Q: A phenylalanine sits in the strand near the N-terminus of the target, a bacterial DUF4258 domain-containing protein. How does the starting nanobody meet this site?

Target: MTFELTKHAREVLDERQIPIEWVERTMISPELRLPDPDDPDIERRFLRIPEFEGRVLRVAVNNKVVPELVISVFFDRNMRNKL

Starting nanobody: EVQLLESGGGEVQPGGSLRLSCAASGFTFSTYTMSWYRQAPGKQREWVSTILARGSTYYAESVKGRFTISRDNAKNTLYLQMSSLRAEDTAVYYCAAPLDLSPGGGPVVVRLTIYWGQGTLVTVKP

A model of the two together, with the target as the first chain:
Amino acid sequence: MTFELTKHAREVLDERQIPIEWVERTMISPELRLPDPDDPDIERRFLRIPEFEGRVLRVAVNNKVVPELVISVFFDRNMRNKL
Amino acid sequence: EVQLLESGGGEVQPGGSLRLSCAASGFTFSTYTMSWYRQAPGKQREWVSTILARGSTYYAESVKGRFTISRDNAKNTLYLQMSSLRAEDTAVYYCAAPLDLSPGGGPVVVRLTIYWGQGTLVTVKP
């Protein structure tokens, strides 16, 4: 499996000290996949991260390009307890 | 060429134990995070455990307390010690290496390729 990250997504990982491995898990084994409400080329993938108190990582992916491109990454407080 | 080779799978009774190995070559093993995943028939591939280059370990809730990930950097080998095995642990187990092969140009900075072994089958009898 190959995917890429934008400069912005990589900067967020560095600034917030999010291990790239958490993004990889979310890309491989998301608990939930939803289309982005505003962009038909973007899919949101969600995963609880056990080593970070079960907080939900959201990964926004452009799945219309190959390799798939991660646009943004952050912890989604609204999805806590909904997975 | 990156190569990962899993071994140690087999048939066990519930409550039994197995030790899986993954022999790695073609990259600097000691500097990379390594993971185990598994895939049961008809299911999505699922994360099991991760060990960082510096040795920190993490586990999925379903295996925490029963499985232990470890690495031997001198032998370029990843291990998964499984105990208290249950029927739901039946799956093909894969070792995984996320390698950063090159930065991209333009809006792309990092390209990640996740390399997989061929897998080793673990069967826990019902």

A: Its CDR3 pairs backbone to backbone with target Met1, Phe3 and Leu5, while its other loops and framework cover a neighbouring helix and loop. All structures and outcomes here are computer predictions, not measurements. Numbering is sequential along each chain.

Q: What does V110L/R111I do in CDR3?

A: Predicted binding is weaker. In the parent, Val110 rests against target Arg10, and Arg111 forms a salt bridge with target Glu4. Isoleucine cannot supply that charge, which may contribute, but the mutant has no reliable placement.

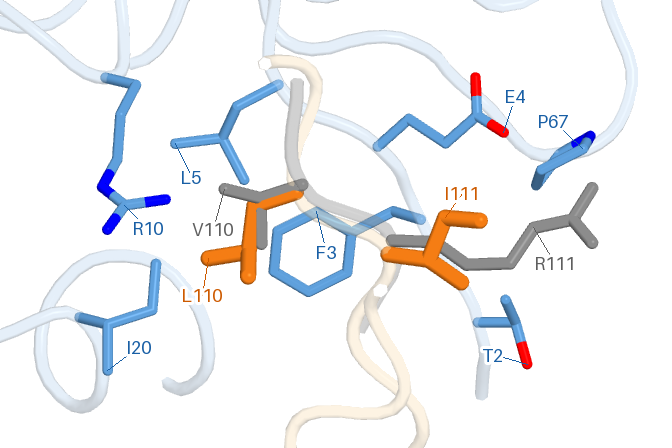
V110L/R111I near target Glu4, Leu5 and Arg10, with old side chains gray, new ones orange and target residues blue. These views use one predicted model apiece and draw its polar contacts as dashes; only those that persist from model to model count as bonds in the text.

Q: And V109Y/L112P, in the same loop?

A: It is predicted to be severely damaging, and its contacts are uncertain. Val109 only grazes the target, but Leu112 makes a backbone hydrogen bond with target Phe3. Proline lacks an amide hydrogen and probably disrupts that pairing.

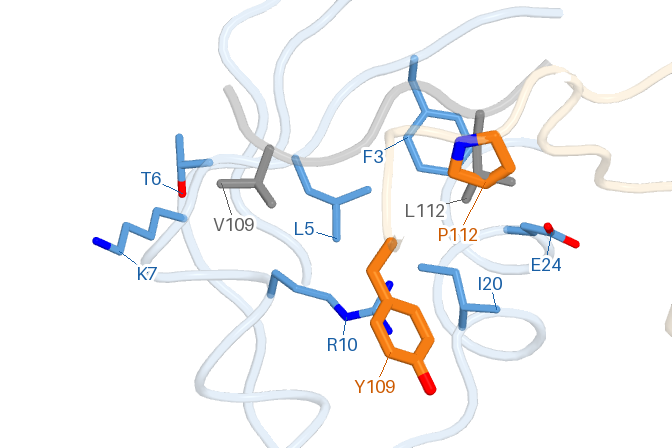
V109Y/L112P laid onto the parent's pose, near target Phe3, Leu5 and Lys7.

Q: What about S35R in CDR1?

A: Predicted binding is far weaker. Ser35 just brushes target Glu21, and the mutant finds no dependable pose. Arginine may be too bulky here, despite the nearby negative charge.

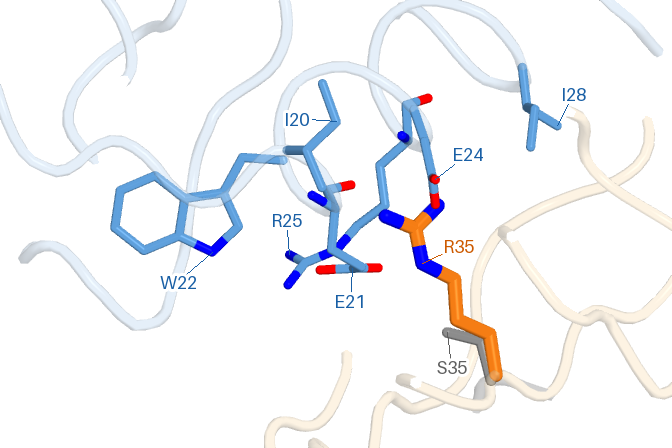
S35R laid onto the parent's pose, near target Glu21, Glu24 and Arg25.

Q: How does Y58W/P98G, spanning CDR2 and CDR3, fare?

A: This pair is predicted to be very damaging. Tyr58 leans on target Glu51 and Pro98 skims target Glu24; their replacements cannot be placed confidently. A larger ring or a floppier loop could be responsible.

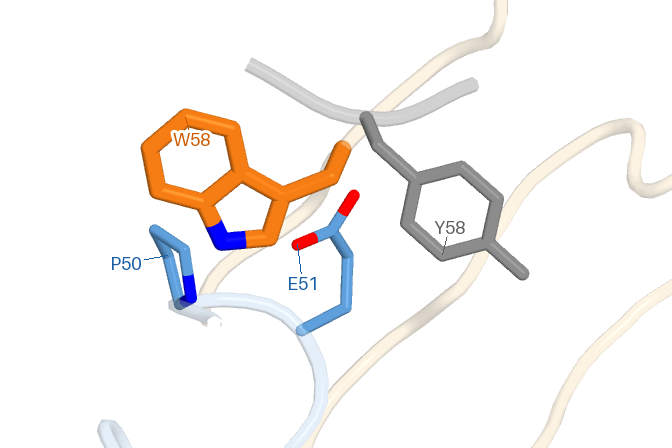
Y58W beside target Pro50 and Glu51.

Q: What happens with T113K in CDR3?

A: It is predicted to be advantageous and becomes the parent. Thr113's hydrogen bond to target Thr2 gives way to glancing lysine contacts with target Met1 and Thr2. The binder shifts: framework Tyr37 moves from target Ile28 to Glu21, Trp47 moves from target Arg25 and Pro50 to Pro19, and Arg45 gains a backbone hydrogen bond to target Arg25. Lysine's own contacts do not explain the gain.

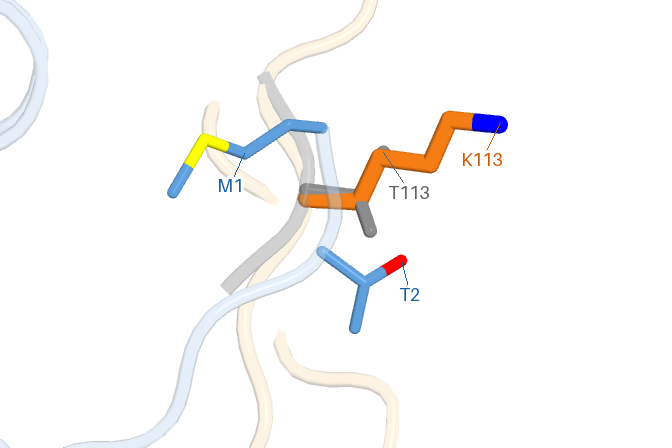
T113K near target Met1 and Thr2, with the old binder laid onto the new pose.

Q: And P98L/I114F, both in CDR3?

A: Much weaker binding is predicted. In this parent, both residues touch target Ile20, and Ile114 also meets target Glu21 and Glu24. Larger side chains may crowd that helix, though the mutant's placement is unresolved.

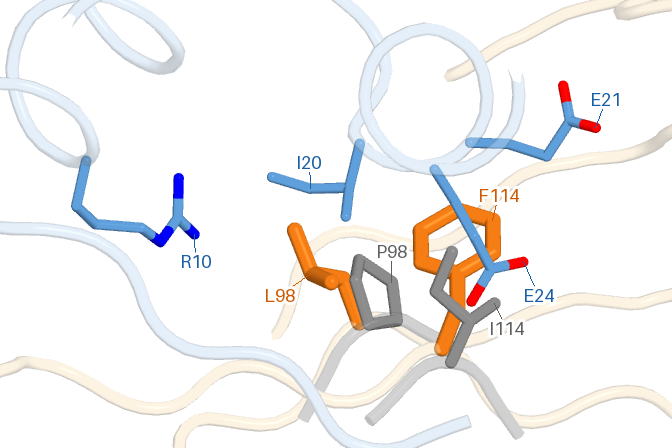
P98L/I114F laid onto the parent's pose, near target Ile20, Glu21 and Glu24.

Q: What does T33S/P107S do in CDR1 and CDR3?

A: Predicted binding is stronger, and both edits carry forward. Thr33 has no steady contact in the parent, whereas Ser33 touches and hydrogen-bonds to target Glu21. Ser107 loses proline's faint contact with target Lys7. The pose shifts again, returning Tyr37 to target Ile28 and Trp47 to target Arg25, while Arg45's bond moves to target Ser29. Ser33's bond may help, but neither edit is isolated.

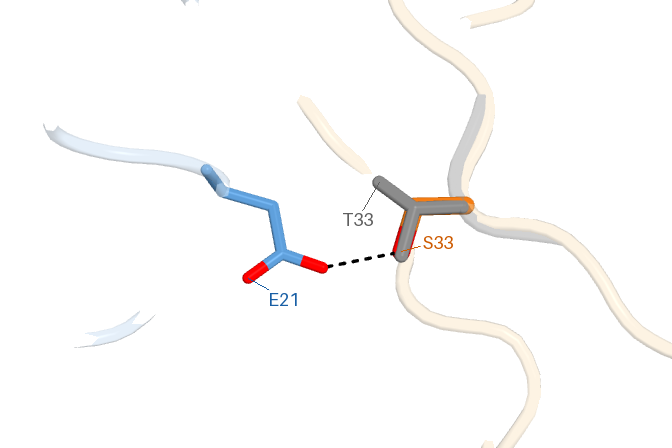
T33S beside target Glu21, with the old binder laid onto the new pose.

Q: How about P98V?

A: This edit is predicted to be advantageous and is kept. Valine lies against target Glu24, as proline does. Nearby, Leu112 trades target Glu24 for Leu5, and Ile114 gains target Phe3, suggesting that CDR3 settles better onto hydrophobic partners.

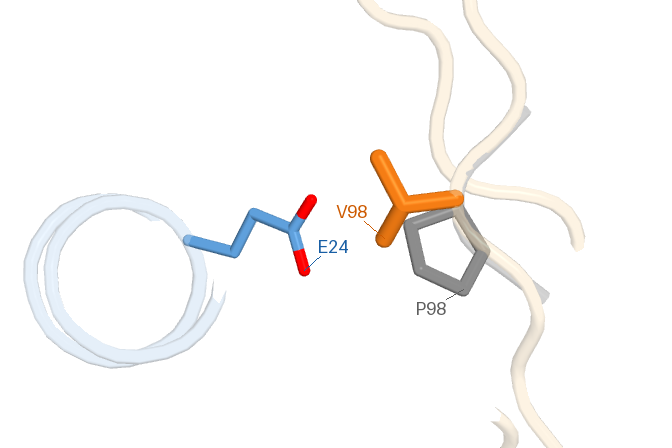
P98V beside target Glu24.

Q: And L112I?

A: Predicted binding is far weaker. Isoleucine keeps the backbone bond and the packing against target Phe3, Leu5 and Ile20. Tyr37 and Ile114 gain contacts with target Glu24, while Leu52 loses target Glu21. These changes do not readily explain so large a drop; branching nearer the backbone may fit poorly.

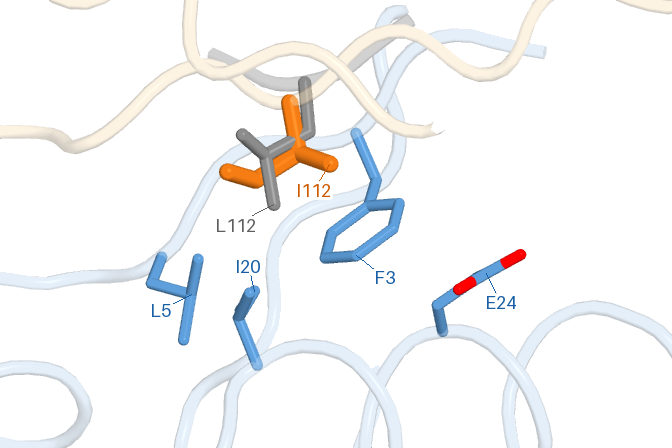
L112I among target Phe3, Leu5, Ile20 and Glu24.

Q: What comes of I114R?

A: It is predicted to be highly damaging. Arginine forms a salt bridge with target Glu24 but gives up the backbone bond to target Met1 and packing against target Met1, Phe3 and Ile28. The binder shifts, separating Ser33 from target Glu21 and Tyr37 from target Ile28. A charge pair apparently cannot replace that hydrophobic fit.

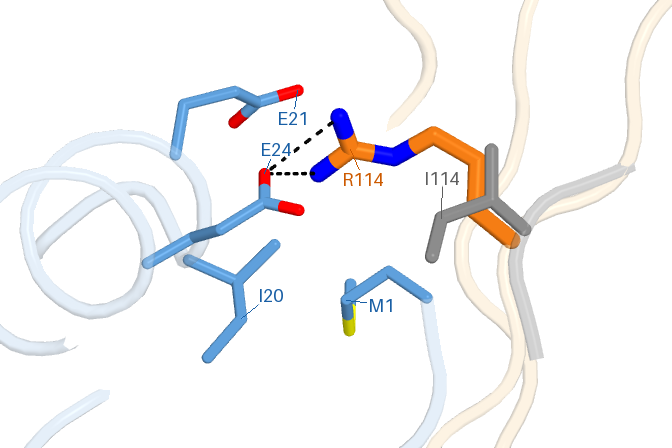
I114R near target Met1 and Glu24, with the old binder laid onto the new pose.

Q: And L52F/L112T, in CDR2 and CDR3?

A: The prediction is much weaker binding, with no trustworthy pose. In the parent, Leu52 touches target Glu21. Phenylalanine may crowd it, or small, polar threonine may serve Leu112's hydrophobic partners poorly.

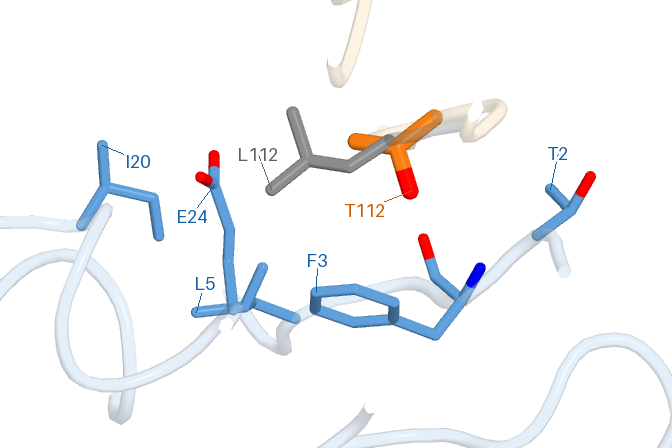
L112T laid onto the parent's pose, near target Phe3, Leu5 and Ile20.

Q: What about V98R/I114L?

A: This mutant is predicted to be very damaging, and its contacts are unclear. Arginine replaces compact Val98 beside target Glu24, while leucine reshapes the side chain facing target Met1, Phe3 and Ile28. Either could spoil the fit.

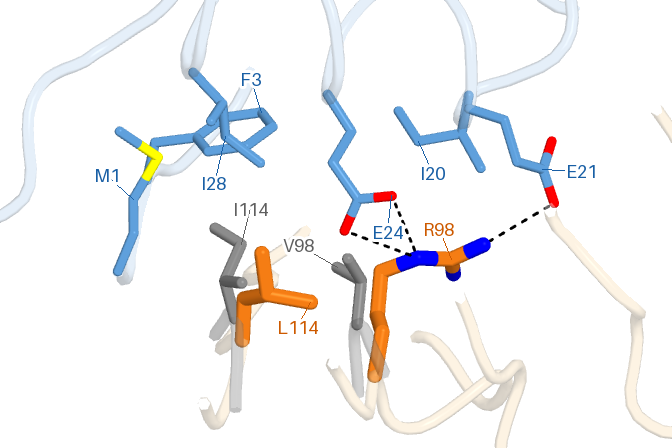
V98R/I114L near target Met1, Phe3, Glu24 and Ile28.

Q: How does V110Y/K113W compare?

A: Its predicted binding is far weaker. Val110 bonds to the backbone of target Leu5 and nestles against that residue and target Arg10, while Lys113 hardly touches the target. Large rings may not fit, but there is no reliable pose to confirm it.

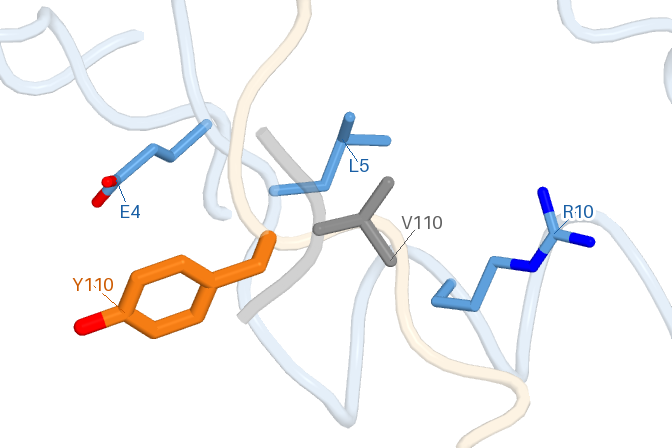
V110Y laid onto the parent's pose, near target Glu4, Leu5 and Arg10.

Q: And V110F/K113Y?

A: It too is predicted to be severely damaging, with uncertain placement. Omitting tyrosine's hydroxyl at binder position 110 brings no rescue. Bulk beside target Leu5 and Arg10 is a plausible cause, though both mutants also make position 113 aromatic.

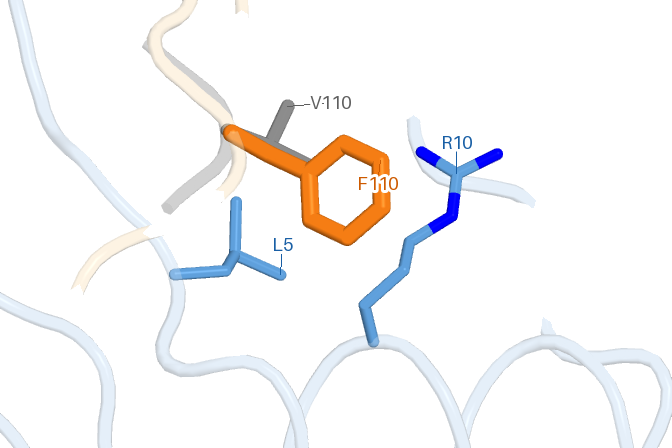
V110F beside target Leu5 and Arg10.

Q: What does V108D/I114V do in CDR3?

A: Stronger binding is predicted, making this the parent. Val108's backbone bond with target Lys7 gives way to packing by Asp108, whose negative charge may suit the lysine. Val114 loses target Phe3 but keeps the backbone bond and packing at target Met1, along with its contact with target Ile28. Either edit could account for the gain.

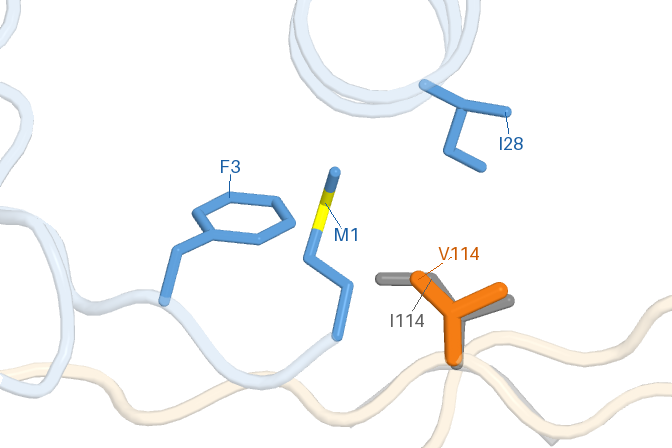
I114V beside target Met1, Phe3 and Ile28.

Q: And Y59R in CDR2?

A: It is predicted to be tolerated, with binding essentially unchanged, so the parent stays. Both tyrosine and arginine merely graze target Pro50, which probably explains the indifference.

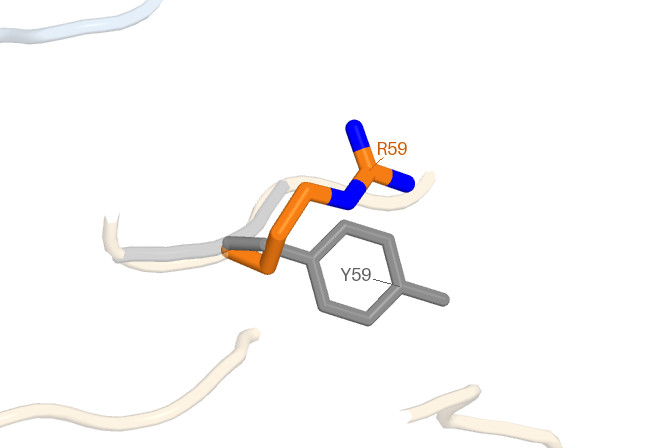
Y59R, with no target residue close enough to be drawn.

Q: What happens with K113T/V114I?

A: Restoring these starting residues is predicted to be highly damaging. Thr113 regains its hydrogen bond to target Thr2, and Ile114 again reaches target Phe3. The contacts do not explain the loss, and show that an added contact need not improve a prediction.

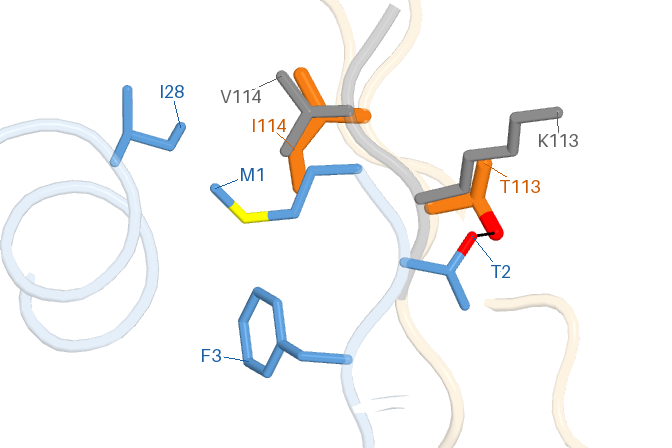
K113T/V114I near target Met1, Thr2, Phe3 and Ile28.

Q: Which design is best overall?

A: The one carrying T33S/P98V/P107S/V108D/T113K/I114V. Its predicted binding is far stronger than the starting nanobody's, and its interface is confidently modelled.

Final nanobody: EVQLLESGGGEVQPGGSLRLSCAASGFTFSTYSMSWYRQAPGKQREWVSTILARGSTYYAESVKGRFTISRDNAKNTLYLQMSSLRAEDTAVYYCAAVLDLSPGGGSDVVRLKVYWGQGTLVTVKP

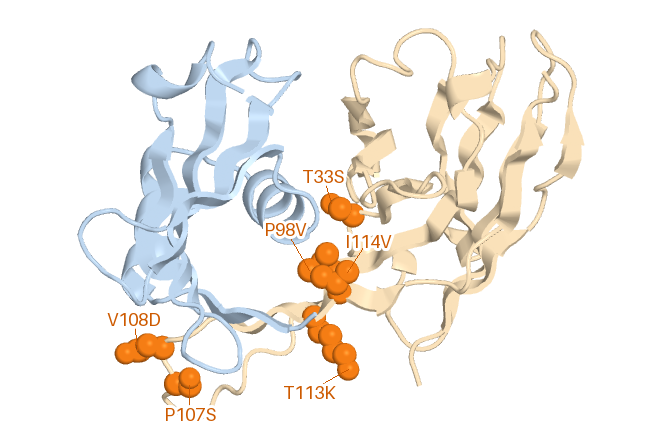
The final complex, with the target pale blue, the binder pale orange and side chains that differ from the start as orange spheres.

Q: What does this target want from a binder?

A: The predictions favor a CDR3 running along the target's N-terminal strand, with Val110, Leu112 and Val114 making backbone bonds to target Leu5, Phe3 and Met1, respectively. These positions suit aliphatic side chains of particular shapes: at 112, even isoleucine is a poor substitute. Alongside them, Arg111 pairs with target Glu4 and Asp108 meets target Lys7. Lysine is favored over threonine at binder position 113, despite little contact.

On the helix, the favored design places small, polar Ser33 at target Glu21, compact Val98 at target Glu24, and aromatic Tyr37 and Trp116 at target Ile28. Binder Trp47 and Tyr58 extend the interface to target Pro50 and Glu51.

The predictions argue against arginine at binder positions 35 and 114. From paired edits only, they also discourage proline or threonine at 112, aromatic rings at 110, 113 and 114, and side chains larger than valine at 98.